Swapping side chains on a minibinder for a response regulatory domain

The starting design is an 80-residue minibinder that lays two helices against its target, a response regulatory domain-containing protein from Pseudomonadaceae.

Target sequence: MKPLLRILHVEDVPSIQVVTRIALEKLGGFEVLSCASAQEALQQAPVFKPDMILLDVMLPQISGIELLRQLASLIDLQQTPVVLLTGQPDDPADPEELQRLGVRKLLHKPFDPLQLATKLNEIWNAEHE

Starting binder: SAANRPPPGTPAGRAQARRDRRMRAQIRPLFRRMLAAQKLQPRFEELMRLGIGPREAARQKTAVLAYQDRIVPRLLELDQ

Predicted starting complex, target first:
């Protein structure tokens, strides 16, 4: 069983990005790469080779769903669990597409960064049993 | 617990638990200060997109973003 270590975090709001990264690094012991845009995430994901992607649905220019569609040609999303952050009650895409894009959990805003490391480990452990 | 952390029942594990508690106490008030921004920013963006009081919504969004920017240095002090 491989432990969760490398998290790609895509979030454009600076205060949310920084508090989330610090909580994941200091309380979770993860290695976090934070990207402020979809373009940065597309450039960094193949090099960083994340274990898990934590991704805001609402990004500037393109949605987090469209980012995942583009990432699918660059990394293996079926082996890279995706956790989406959303402020809307409705699913951001068809459930079957979300599953094909590697999405394993929707977390609704507002979320508590102090509990996030535990939640991400739970999601990871469920994927790897 | 995270993969690279000492076992909870050991002296190193207890020291880690004390550090975690102190870190949570430092992050919690900063998170509470930004919580409103997590809830309000999408609402201001929606109002501007719909043309409902867009000038006032833009002003309020700018004020929220400026407030968020002020807490980032405080968060980064925790980064060391």
């Amino acid at each position: 069983m491989k432990p969760l270590l490398r998290i790609l975090h895509v979030e454009d709001v600076p205060s949310i990005q920084v508090v989330t990264r610090i909580a994941l690094e200091k309380l979770g012991g993860f290695e976090v790469l934070s990207c402020a845009s979809a373009q940065e995430a597309l450039q960094q994901a193949p090099v960083f080779k994340p274990d898990m992607i934590l991704l805001d649905v609402m990004l500037p220019q393109i949605s987090g769903i469209e980012l995942l569609r583009q990432l699918a040609s660059l990394i293996d999303l079926q082996q890279t669990p995706v956790v989406l952050l959303t402020g809307q009650p409705d699913d951001p895409a068809d459930p079957e597409e979300l599953q094909r894009l590697g999405v394993r959990k929707l977390l609704h805003k507002p979320f508590d960064p102090l509990q996030l490391a535990t939640k991400l480990n739970e999601i990871w452990n469920a994927e790897h049993e | 617990s995270a993969a690279n952390r000492p076992p909870p029942g050991t002296p190193a594990g207890r020291a880690q638990a004390r550090r975690d508690r102190r870190m949570r106490a430092q992050i919690r008030p900063l998170f509470r200060r930004m919580l409103a921004a997590q809830k309000l920013q999408p609402r201001f963006e929606e109002l501007m997109r719909l043309g409902i009081g867009p000038r006032e919504a833009a002003r309020q969004k700018t004020a929220v973003l400026a407030y968020q920017d002020r807490i980032v240095p405080r968060l980064l002090e925790l980064d060391q």

The binder's first helix runs across a largely hydrophobic surface, formed by the target's helical stretch from S15 to L27 and its neighbouring segment from P110 to L114. The second helix covers target V18 and I22 and brings an aspartate up to target R21. Nothing here is measured: every structure and every outcome is a prediction.

Each candidate is compared with the parent, the best design so far. Residues belong to the binder unless marked as the target's.

Q: Is F31→L predicted to strengthen or weaken binding?

A: Predicted to strengthen it, and this becomes the parent. In the first helix, F31 lies against target F111, D112 and P113. With leucine the binder shifts, and the side chain sits among target V19, A23, P113 and L114. The smaller residue seems to fit better between the two parts of the surface.

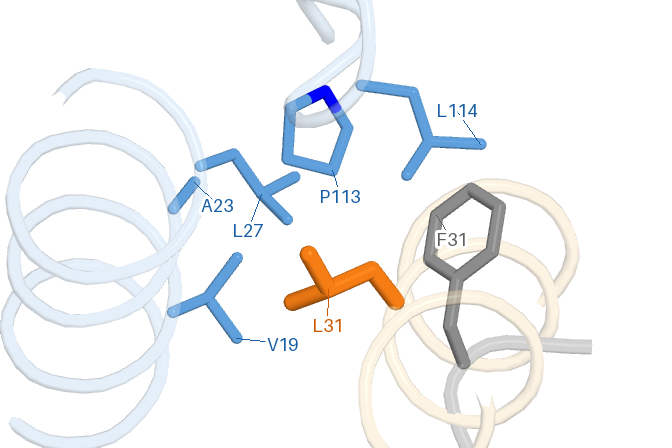
F31→L with the old binder laid onto the new pose: old side chain gray, new one orange, and target V19, A23, L27, P113 and L114 blue. In every panel, a dashed line is a polar contact in that particular model; the description keeps to bonds found in a majority of the models.

Q: What's I27→L likely to do to binding?

A: Likely very little, so the parent stays. Leucine keeps this first-helix position against target I22 and K26 and also reaches target L27. The two similar hydrophobic side chains appear interchangeable here.

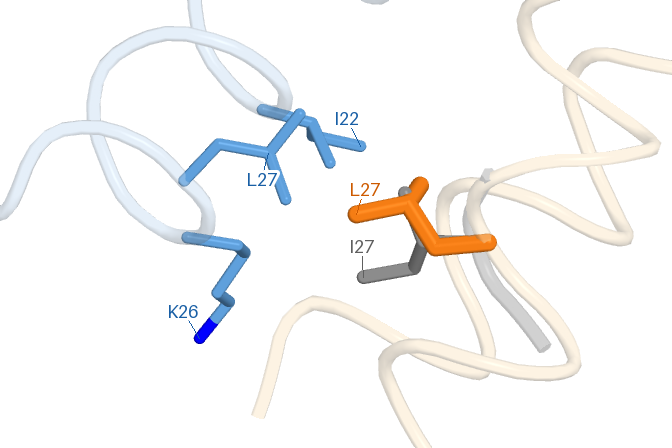
I27→L beside target I22, K26 and L27.

Q: How should L75→E affect complex formation?

A: It is predicted to be strongly disfavoured. L75, in the second helix, rests on target I22, and with glutamate the binder cannot be placed reliably. A likely cause is the cost of pressing a charge against a nonpolar patch.

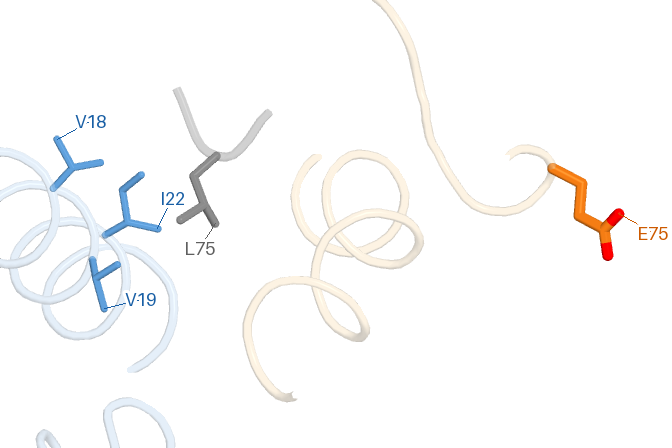
L75→E laid onto the parent's pose, near target V18, V19 and I22.

Q: Is L35→A + D79→N expected to tighten or loosen binding?

A: Expected to loosen it. L35 spans target P110, D112 and P113, whereas alanine reaches only the last. N79 hydrogen-bonds to target E25, replacing a pairing of like charges, but gives up the aspartate's salt bridges to target R21 and K26. Either swap could be responsible.

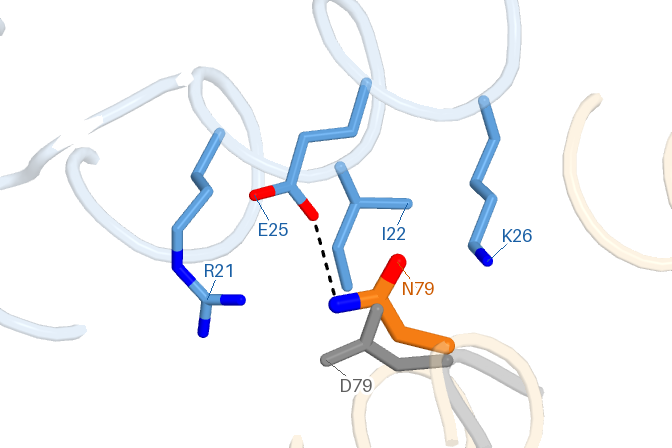
D79→N among target R21, I22, E25 and K26.

Q: What is K39→R + L75→V likely to do to binding?

A: Likely diminish it greatly, leaving no dependable model of the complex. K39 only grazes target P110, and arginine keeps its charge. Suspicion therefore falls on valine being too short to replace L75 against target I22, though the swaps are not tested separately.

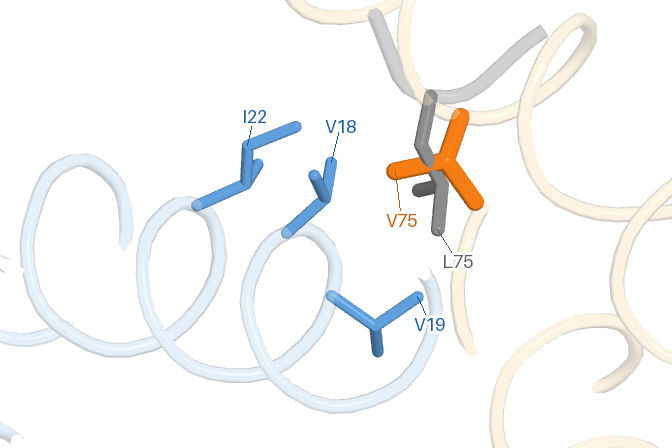
L75→V facing target V18, V19 and I22.

Q: What is the forecast for complex formation with L31→V?

A: It is predicted to be much less favourable. Valine holds on to target P113 and L114 but loses target V19 and A23, and the binder shifts. One carbon shorter and branched nearer the backbone, it apparently cannot bridge the gap as leucine does.

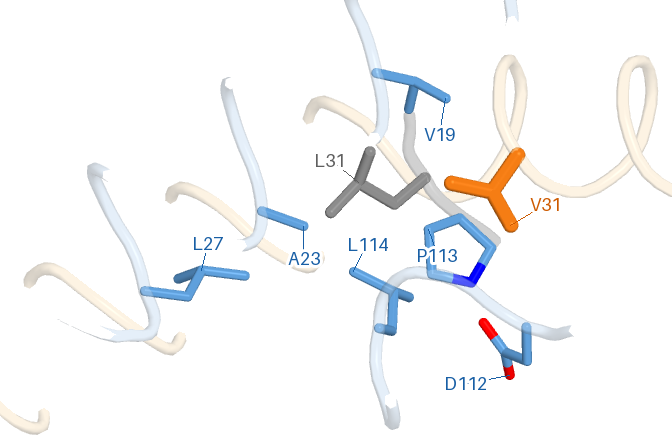
L31→V with target V19, A23, L27 and D112 to L114.

Q: Should L31→W + D79→E strengthen or weaken binding?

A: It is predicted to weaken it sharply, and no trustworthy arrangement emerges. Tryptophan may overfill leucine's place between target A23 and P113, while the longer glutamate may misalign the salt bridges to target R21 and K26. Their effects cannot be separated.

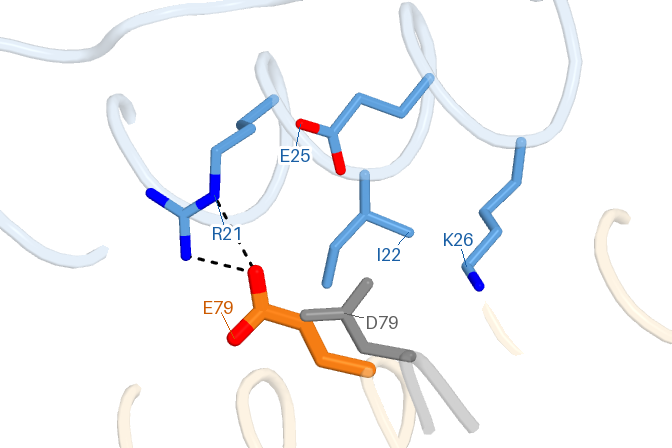
D79→E near target R21, I22, E25 and K26.

Q: What's the likely effect of R24→K on binding?

A: Likely next to none. Both residues lean on target L27 from the first helix, presumably through the long hydrocarbon stem they share.

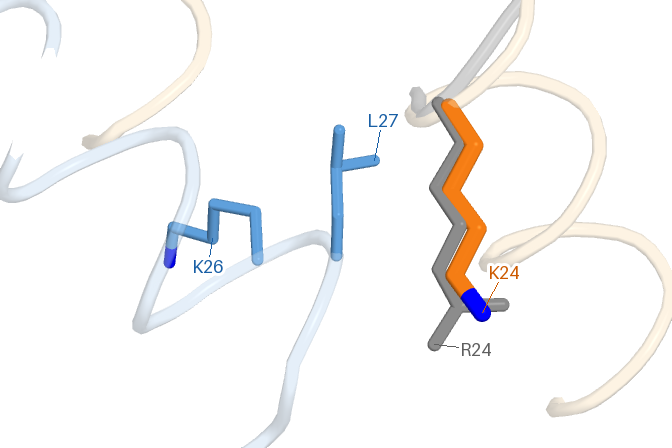
R24→K beside target K26 and L27.

Q: How is complex formation expected to respond to P42→V + F44→L?

A: It is predicted to be strongly favoured, and both swaps pass into the parent. V42 meets target P110, where proline had no lasting contact, while position 44 stays off the target. Extra hydrophobic contact, a first helix relieved of a proline, or better internal packing from L44 could each contribute, so neither swap takes sole credit.

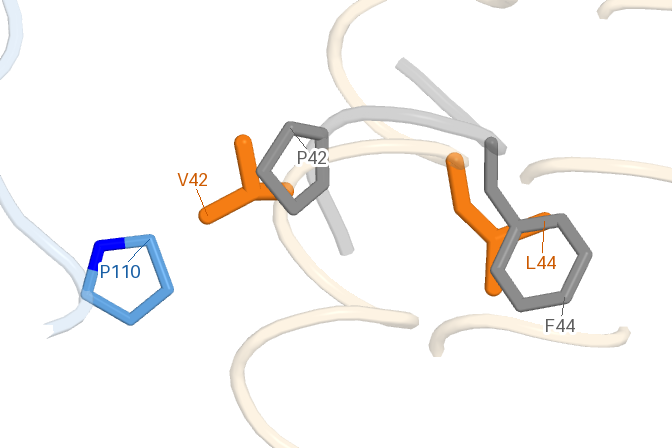
P42→V + F44→L with target P110.

Q: Is G53→N predicted to strengthen or weaken binding?

A: Neither; predicted binding stays about the same. This loop position does not engage the target with either residue.

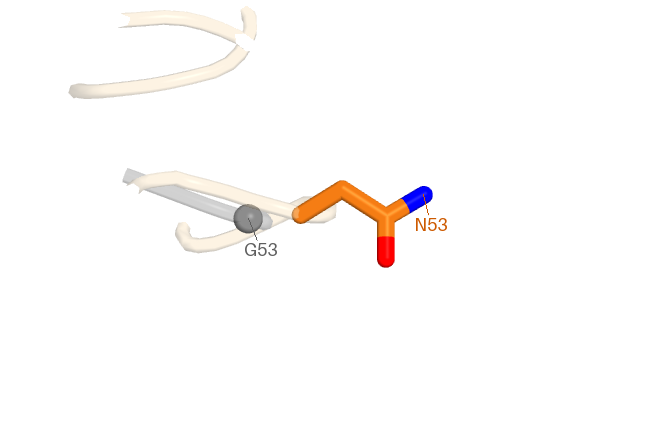
G53→N, with no target residue near enough to draw.

Q: What's L31→V likely to do to binding in the current parent?

A: Likely diminish it severely, as before. Valine again lets go of target V19 and A23, and the binder again moves. The improvement further along the helix does not seem to make up for leucine's lost reach.

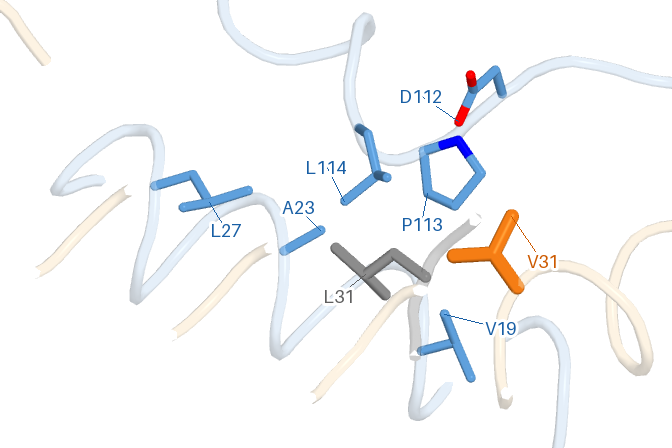
L31→V amid target V19, A23, L27 and D112 to L114.

Q: What does P73→A mean for complex formation?

A: It is predicted to be favoured, and the swap is carried forward. Neither residue has a steady hold on the target, and elsewhere contacts with target V19, P110 and P113 drop away, so the interface does not explain the gain. Alanine may stabilise the second helix by supplying the backbone hydrogen bond that proline cannot donate.

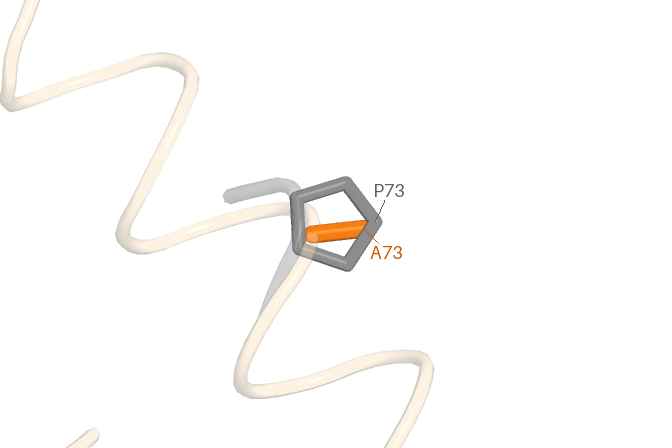
P73→A, with no target residue within drawing range.

Q: Is M23→V expected to tighten or loosen binding?

A: Neither; modelled binding hardly moves. Methionine reaches target K26 from the first helix and the shorter valine does not, suggesting that this contact is dispensable.

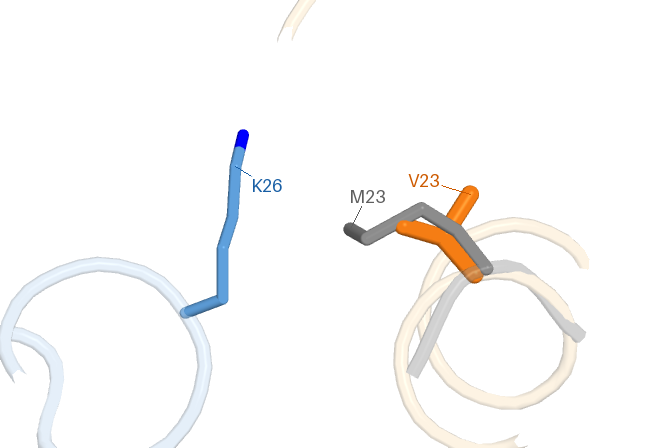
M23→V and target K26.

Q: What is V42→F likely to do to binding?

A: Likely nothing much. Phenylalanine rests on target P110 just as valine does. There seems to be room for a ring, but it finds no additional partner.

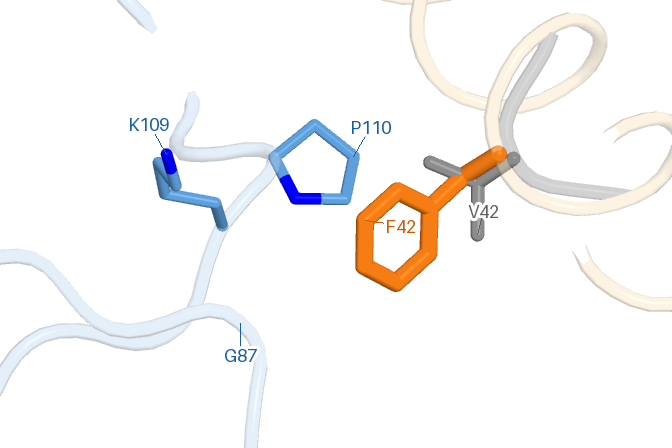
V42→F near target G87, K109 and P110.

Q: How should R32→M affect complex formation?

A: It is predicted to be essentially unaffected. Methionine takes over arginine's contact with target L114, so the positive charge at this first-helix position appears unnecessary.

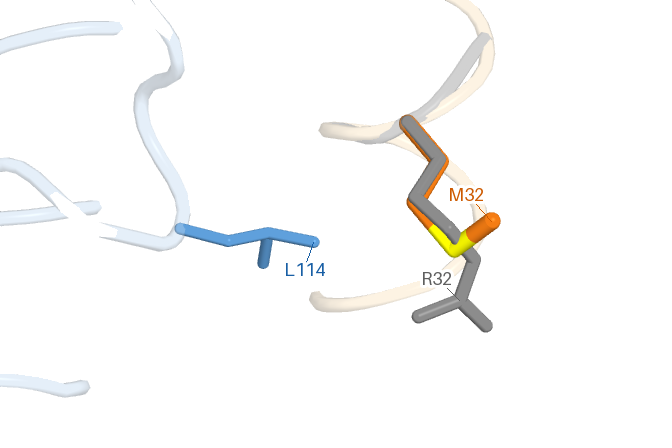
R32→M beside target L114.

Q: Is Q38→L + V64→A predicted to strengthen or weaken binding?

A: Neither; the prediction stays close to the parent's. Position 38 trades target P110 for target I16, a natural hydrophobic partner for leucine, without a net gain for the candidate. Position 64, in the second helix, remains out of contact.

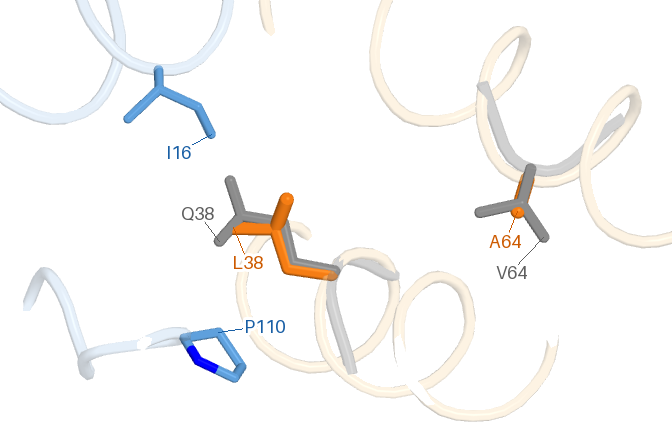
Q38→L + V64→A with target I16 and P110.

Q: What's Q38→S + K39→L likely to do to binding?

A: Likely little. Serine keeps glutamine's contact with target P110, and leucine settles against that same proline, which lysine only brushes. This target loop seems to accept both polar and nonpolar neighbours.

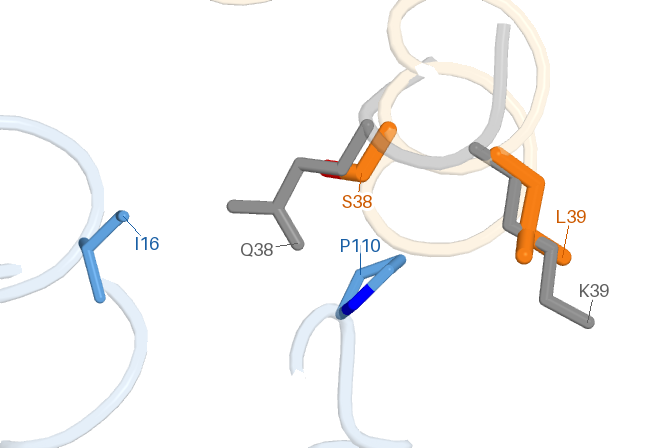
Q38→S + K39→L near target I16 and P110.

Q: What is the forecast for complex formation with M23→W + L75→W?

A: It is predicted to be heavily disfavoured, with the binder's placement left uncertain. In the parent, M23 touches target K26 and L75 touches target I22. Crowding at position 75 would fit the earlier results there, but either tryptophan could be too bulky.

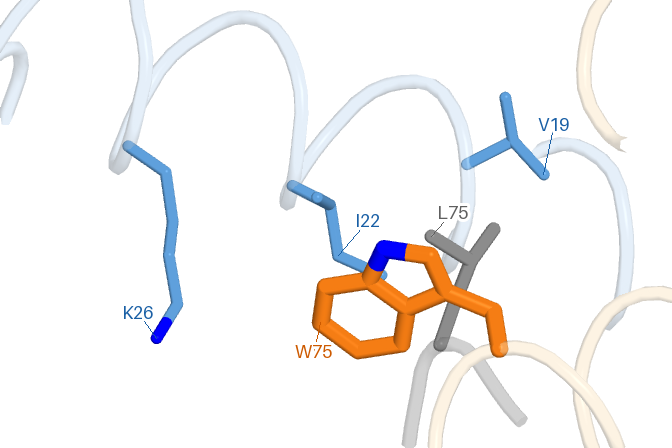
L75→W facing target V19, I22 and K26.

Q: Should R32→G + V72→A strengthen or weaken binding?

A: Neither; predicted binding is about level, and the parent stays. Glycine all but loses target L114, while alanine keeps valine's partners, target S15 and V18. New contacts from M34 to target S15 and I16, and from L75 to target V19, may compensate.

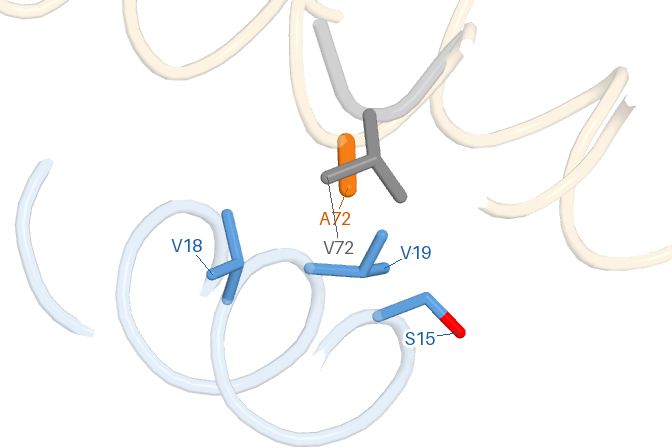
V72→A beside target S15, V18 and V19.

The best design overall carries F31→L + P42→V + F44→L + P73→A. It is predicted to bind far better than the start, with a confidently modelled interface.

Final binder: SAANRPPPGTPAGRAQARRDRRMRAQIRPLLRRMLAAQKLQVRLEELMRLGIGPREAARQKTAVLAYQDRIVARLLELDQ

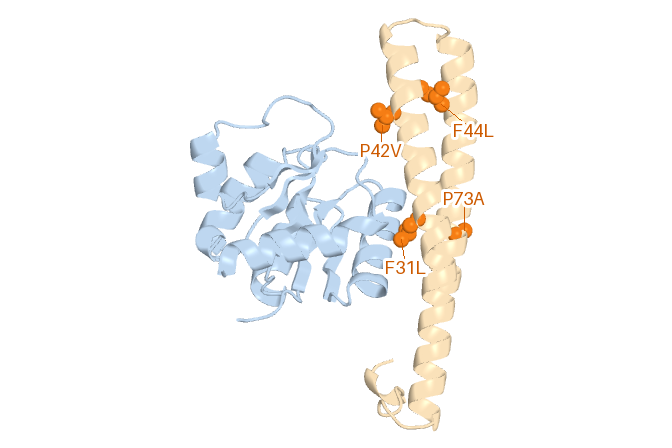
The final complex, with the target pale blue, the binder pale orange and the side chains changed from the start as orange spheres.

So what does this target want? The predictions favour medium-sized hydrophobic side chains at the centre of the interface. Position 31, against target A23, P113 and L114, does best with leucine: phenylalanine is worse and valine far worse. Position 75 is best left as leucine against target I22. Glutamate there is very damaging, as are candidates containing valine or tryptophan, although those carry a second swap. Keeping L35 on the target's P110 loop and D79 between target R21 and K26 also looks prudent, since replacing them together lowers predicted binding.

The predictions also favour helices without the prolines at 42 and 73. Alanine helps at 73 without touching the target, and alongside L44, either valine or phenylalanine at 42 suits target P110. Positions 24, 27, 32, 38 and 72 tolerate the swaps tried but gain nothing from them. The things to avoid are a negative charge against the hydrophobic patch, and central side chains much shorter or bulkier than leucine.